# A nanobody against mitochondrial aspartate aminotransferase

The target, from mitochondrial aspartate aminotransferase: MADRIISMRQSLVQLLAKEGSQRDWSHIVNQIGMFCFSGLTPEQVDRLTQDYSIYLTRDGRISIAGLSSSNVHHLAHAMHQVTK

The starting binder, a 120-residue nanobody: QVQLQESGGGLVQAGGSLRLSCAASGSKFPMLEMGWYRQAPGKQRELVAHSDKYGYTNYADSVKGRFTISRDNAKNTVYLQMNSLKPEDTAVYYCNALQEPRPLHIEEYWGQGTQVTVSS

The site runs from a target loop at I32 to M34, over strand residues F35, R61 and S63 and a loop around Y55, to the region of G66, L67 and N71. The binder's CDR1 and CDR2 gather around the target's M34 and F35, while CDR3 lies along the target's Y55. Numbering is sequential along each chain and follows no antibody scheme.

Every structure and binding effect here is computed, not measured. Each mutant carries one edit to the binder and is compared with the template, the best design so far.

## CDR3 and the loops around the target's M34

Should we worry about L to I at position 104? Yes, predicted binding falls sharply. In CDR3, the binder's L104 makes a backbone hydrogen bond with the target's Y55 and rests against its L67 and N71. The mutant has no reliable pose. Isoleucine branches closer to the backbone, so shape may matter here as well as greasiness.

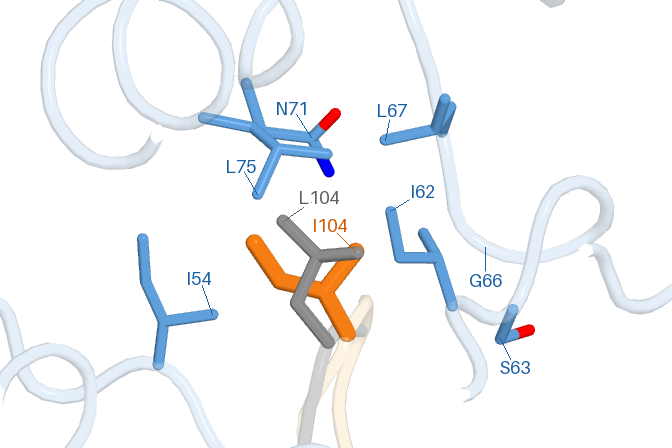
L to I at position 104, with the old side chain gray, the new one orange and target residues, including L67 and N71, blue. Throughout, dashed lines are the polar contacts of just the one model drawn; the text counts only contacts that most of the models share.

Is E to H at position 108 better, worse or a tie? Worse, by prediction. The binder's E108, in CDR3, hydrogen-bonds to the backbone of the target's R58. Histidine lacks glutamate's charge and reach, which may matter, but the mutant's placement is too uncertain to tell.

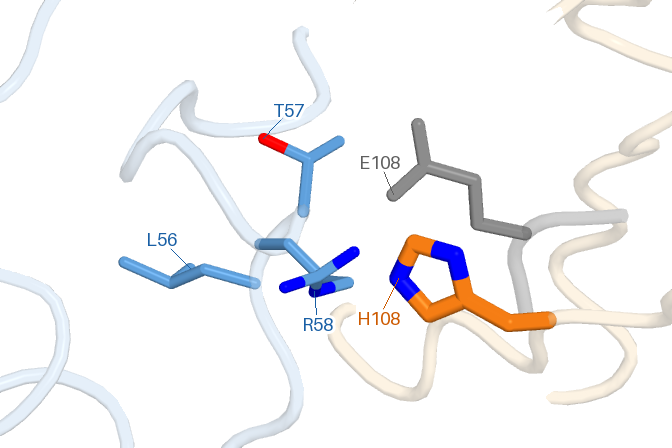
E to H at position 108, beside the target's L56, T57 and R58.

What does L to I at position 32 do? Predicted binding holds steady, and the template stays. Either side chain at this CDR1 position lies against the target's M34 and F35, although the binder's I106 loses touch with the target's T57. This hydrophobic patch seems to accept both shapes.

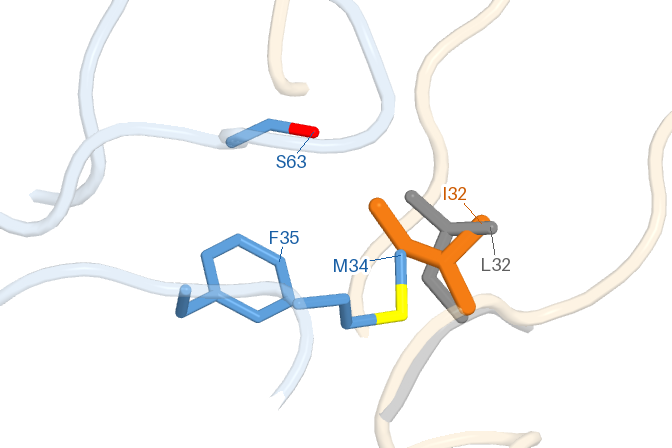
L to I at position 32, with the target's M34, F35 and S63.

Does I to N at position 106 put binding at risk? Yes, binding is predicted to worsen. The binder's I106 nestles among the target's F35, Y55, L56, T57 and S63 and pairs its backbone with that Y55. With asparagine, no dependable pose emerges. A polar amide is probably a poor filling for this largely nonpolar spot.

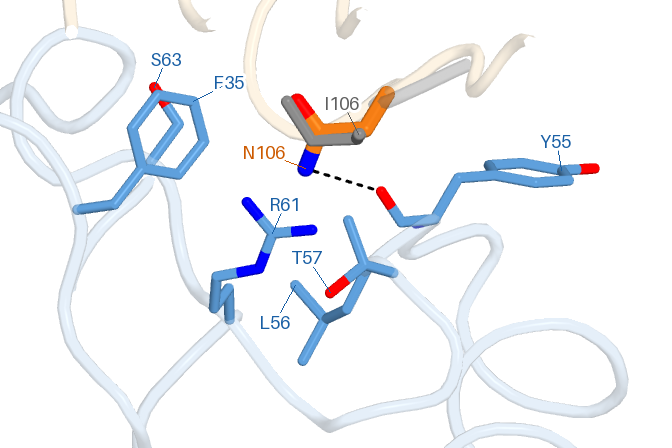
I to N at position 106, among target residues including F35, Y55, L56 and T57.

Where does Y to N at position 56 land? It is a predicted tie, so the template keeps tyrosine. That CDR2 ring leans on the target's I32 and G33, whereas asparagine makes no lasting contact, and the binder's K53 also leaves the target's M34. These contacts appear dispensable in this template.

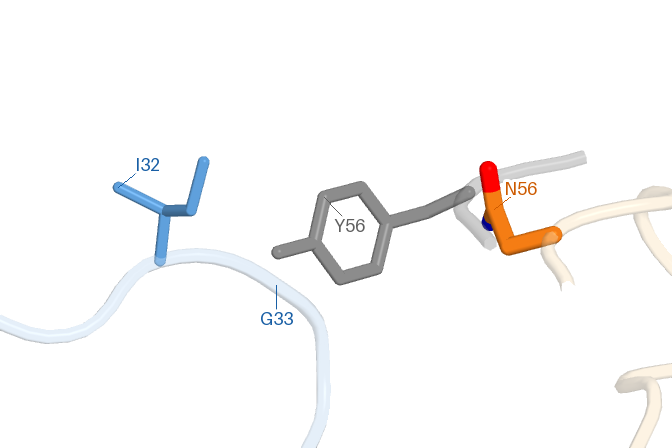
Y to N at position 56, next to the target's I32 and G33.

How does Y to H at position 54 affect binding? It weakens predicted binding. Both rings sit against the target's M34 from CDR2, and the binder's Y37 even gains a hydrogen bond to the target's R61. The contacts do not explain the loss.

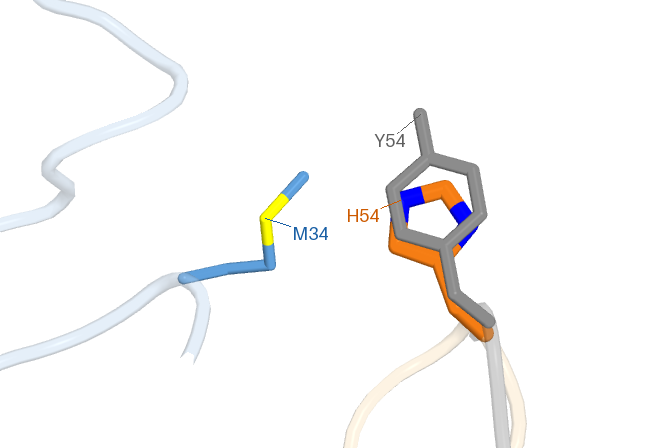
Y to H at position 54, beside the target's M34.

## Around the target's D59 and R61

Is H to R at position 50 cause for concern? No, it is predicted to enhance binding, and this mutant becomes the template. Histidine, in CDR2, only grazes the target's R61. Arginine forms a salt bridge with the target's D59 and lies against that R61 despite their shared positive charge. The binder's I106 stops packing against the target's Y55, and its E108 loses the bond to the target's R58. The new bridge presumably outweighs these costs.

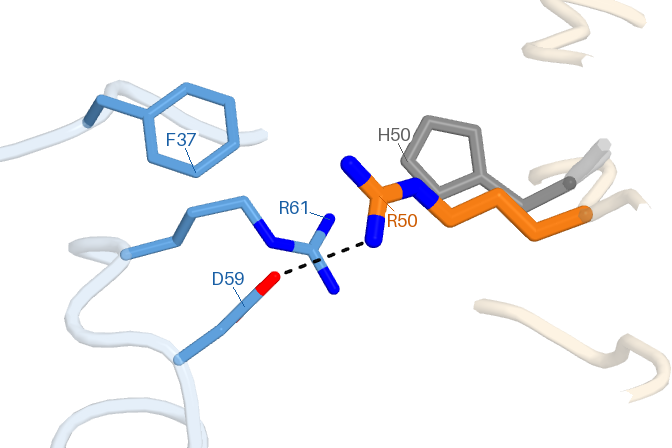
H to R at position 50, with the target's F37, D59 and R61.

Would you call E to Q at position 33 a gain, a loss or a tie? A large predicted loss. In CDR1, the binder's E33 touches the target's F35 and forms a salt bridge with its R61. Glutamine keeps the size but drops the charge, and the mutant finds no convincing pose. That points to the charge as important.

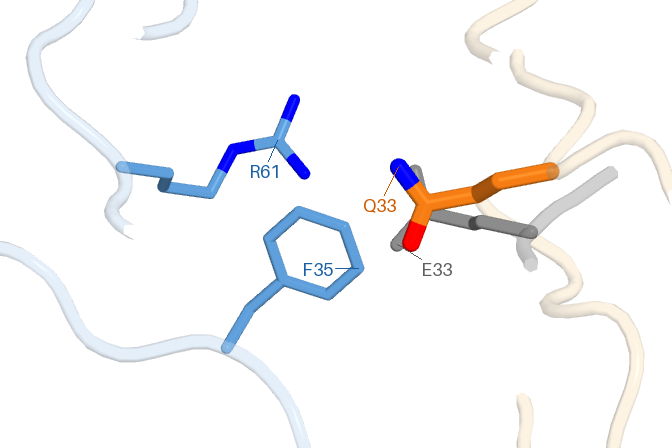
E to Q at position 33, facing the target's F35 and R61.

What comes of L to A at position 98? Binding is expected to weaken. The binder's L98, in CDR3, presses on the target's F35, which alanine scarcely reaches. The binder's R50 gives up its bridge to the target's D59 and meets its F37, while the binder's E108 picks up the target's T57 and R58. Leucine's bulk may help hold the neighboring contacts in place.

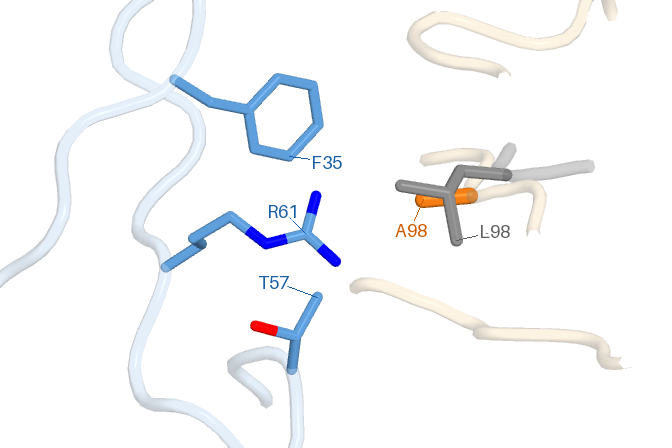
L to A at position 98, near the target's F35, T57 and R61.

Could E to W at position 33 harm binding? Yes, severely, in the prediction. Tryptophan spreads over the target's F35, F37 and R61 but cannot form glutamate's salt bridge, and the binder's R50 loses the target's D59 and R61. New contacts from the binder's Y37, L98 and I106 do not compensate. As with glutamine, the missing negative charge is the likely problem.

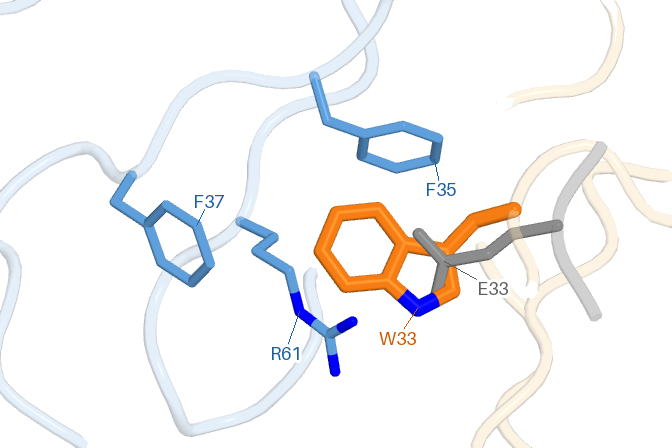
E to W at position 33, against the target's F35, F37 and R61.

Does E to D at position 108 come out ahead, behind or level? Behind, in computed binding. In this template the binder's E108 only brushes the target's R58. Aspartate makes a salt bridge with the target's R61, and the binder's L104 gains the target's L75, but the binder's R50 parts from both D59 and R61 on the target. The new bridge seems to displace a more useful arrangement.

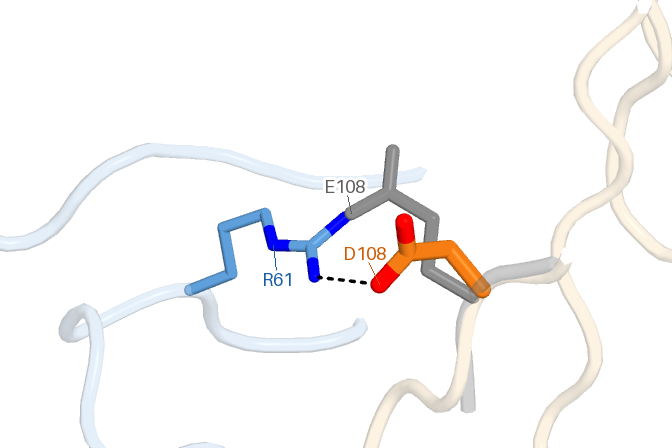
E to D at position 108, near the target's R61, with the old binder laid onto the new pose.

What does R to D at position 50 do to binding? It greatly weakens predicted binding. Arginine's bridge to the target's D59 disappears, and aspartate hardly reaches the target's R61, though the binder's L98 gains the target's T57. An acid might look like a partner for the target's R61, but this one is short and may be repelled by the target's D59.

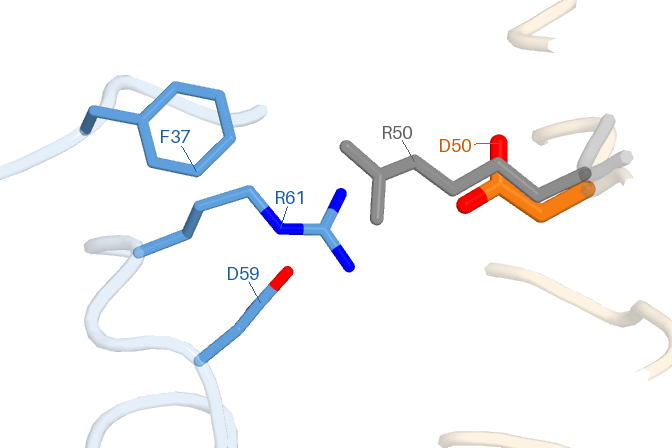
R to D at position 50, with the target's F37, D59 and R61.

## The CDR3 tip, CDR2 and CDR1

Is L to Y at position 104 something to worry about? Yes, binding is predicted to drop steeply. Leucine fits against the target's L67 and N71 while its backbone bonds to the target's Y55, and tyrosine yields no trustworthy pose. The large ring may be too much for the space.

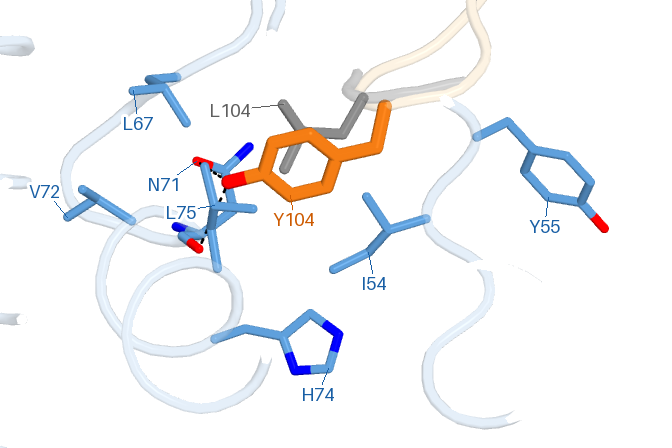
L to Y at position 104, among target residues including Y55, L67, N71 and L75.

Is L to H at position 104 better, worse or even? Far worse, by prediction. Histidine keeps the backbone bond to the target's Y55 but trades the target's L67 and N71 for its I54 and L75. That bond alone is apparently not enough. Together with isoleucine and tyrosine, this suggests a need for leucine's particular nonpolar shape.

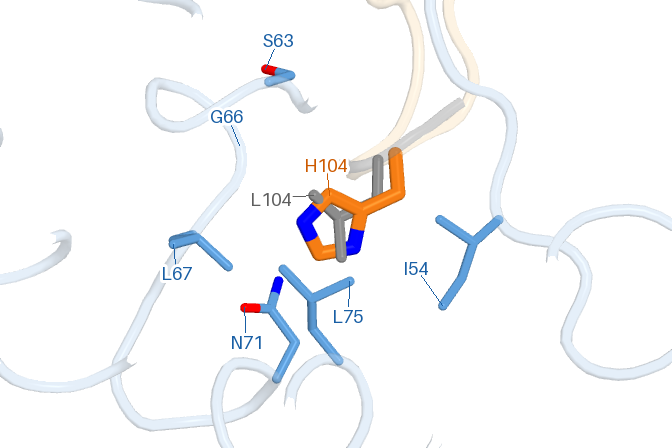
L to H at position 104, among target residues including I54, L67, N71 and L75.

What follows from R to N at position 50? Predicted binding weakens. Asparagine loses the bridge to the target's D59 and only skims its R61, although the binder's L98 and I106 gain the target's T57 and Y55, respectively. The series fits a preference for a long, positive side chain, with a neutral one costing less than an acid.

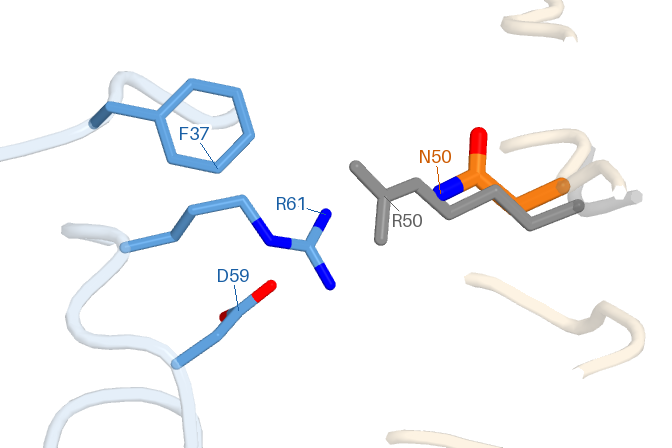
R to N at position 50, with the target's F37, D59 and R61.

Might Y to A at position 54 damage binding? No, binding is predicted to improve, and the mutant becomes the template. Tyrosine touches the target's M1 and M34 in this design, and alanine keeps only the latter. Since histidine fared worse than tyrosine earlier, a ring may be an awkward fit where a methyl group suffices, though the contacts do not settle this.

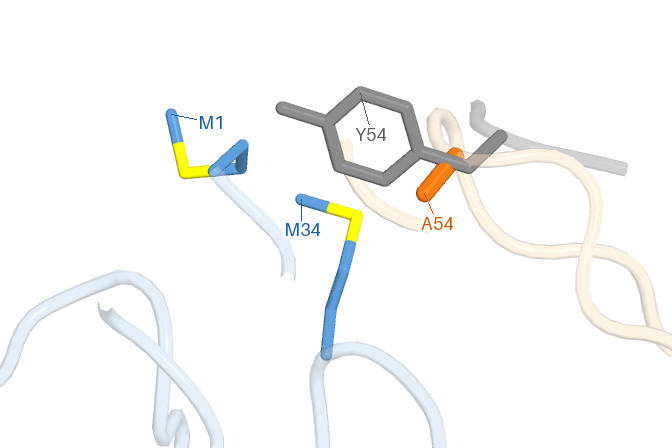
Y to A at position 54, with the target's M1 and M34.

How would you rate F to S at position 29? Better, in computed binding, so it joins the template. Neither residue at this CDR1 position keeps any steady contact with the target, and the binder's I106 loses the target's T57. The contacts offer no explanation, though an indirect effect on loop shape is possible.

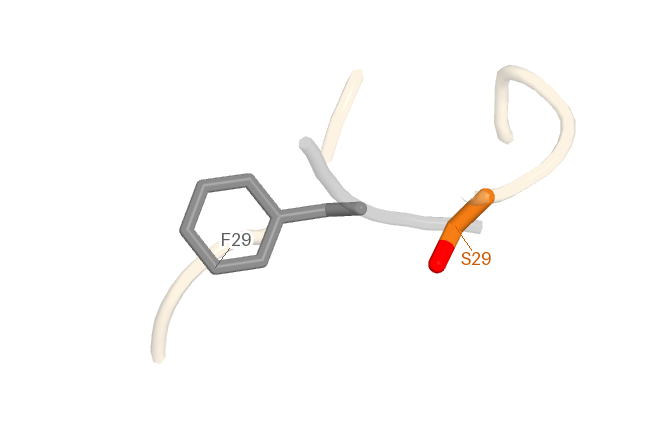
F to S at position 29, with no target residue close enough to be drawn.

What does D to S at position 52 do? It weakens predicted binding by a wide margin. The binder's D52, in CDR2, rests on the target's M34 and hydrogen-bonds to its backbone, while serine barely reaches it. The binder's L32 also loses that methionine, and its P103 and L104 leave the target's G66. New contacts from the binder's Y56, L98 and L104 do not make up the loss, suggesting that aspartate's bond helps seat the whole binder.

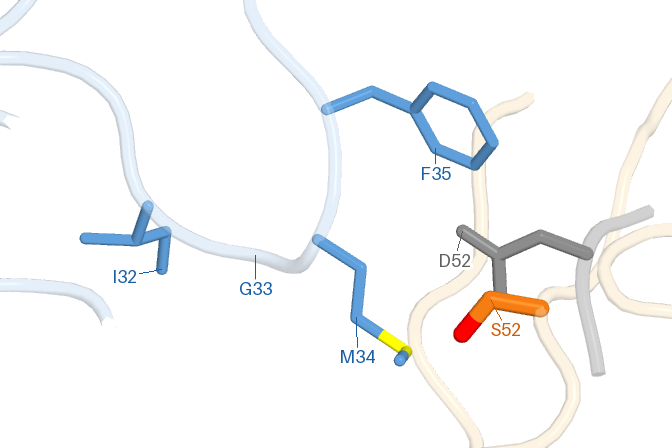
D to S at position 52, beside the target's I32, G33, M34 and F35.

Should Y to I at position 56 worry us? Yes, a large loss of binding is predicted. Tyrosine lies on the target's G33, while isoleucine moves to its I32. CDR3 shifts too, leaving the target's G66 and L75 and gaining its F35, T57 and L67. Asparagine was tolerated in an earlier template, so the trouble may be isoleucine's branched shape more than the missing ring.

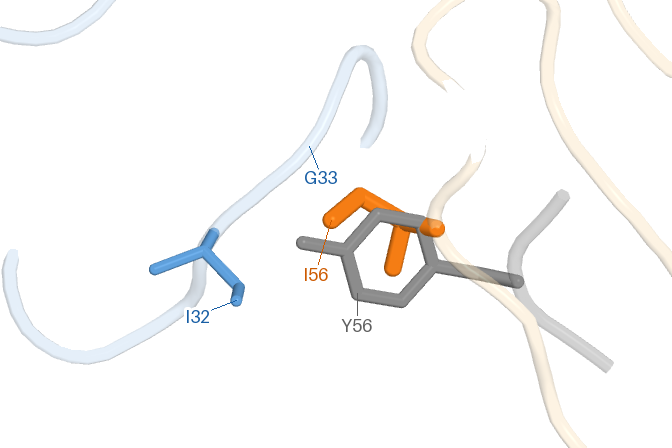
Y to I at position 56, next to the target's I32 and G33.

## What the target asks of a binder

The best design carries H to R at position 50, Y to A at position 54 and F to S at position 29. It is predicted to bind far better than the starting nanobody, and its interface is modelled with confidence.

Its sequence: QVQLQESGGGLVQAGGSLRLSCAASGSKSPMLEMGWYRQAPGKQRELVARSDKAGYTNYADSVKGRFTISRDNAKNTVYLQMNSLKPEDTAVYYCNALQEPRPLHIEEYWGQGTQVTVSS

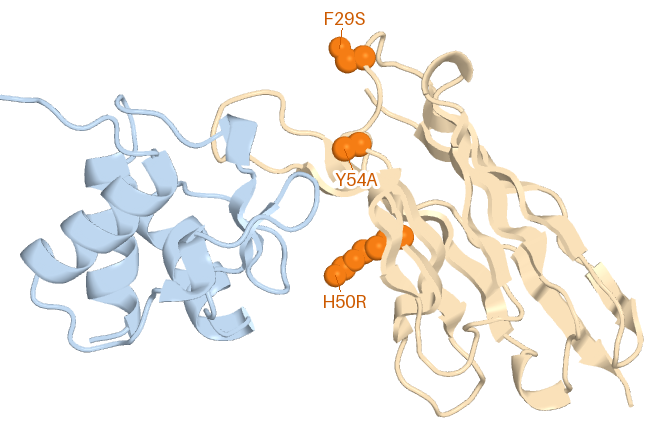
The whole final complex, with the target pale blue, the binder pale orange and the side chains that differ from the start as orange spheres.

At the target's charged patch, the predictions favor an acid at binder position 33 for the target's R61 and arginine at position 50 for its D59. They disfavor removing either charge, or replacing the binder's E108 with histidine or aspartate.

Around the target's M34, they favor the binder's D52 bonding to the backbone, a small residue at position 54, and leucine or isoleucine at position 32. Position 56 takes tyrosine, or asparagine in the starting design, while isoleucine is best avoided. Away from the contacts, serine is preferred to phenylalanine at position 29.

In CDR3, the predictions favor leucine at position 104 and isoleucine at position 106, both pairing their backbones with the target's Y55, and leucine over alanine at position 98. Avoid rings or isoleucine at 104 and a polar amide at 106. Throughout, be wary of an edit that adds contacts while pulling the binder's R50 away from the target's D59.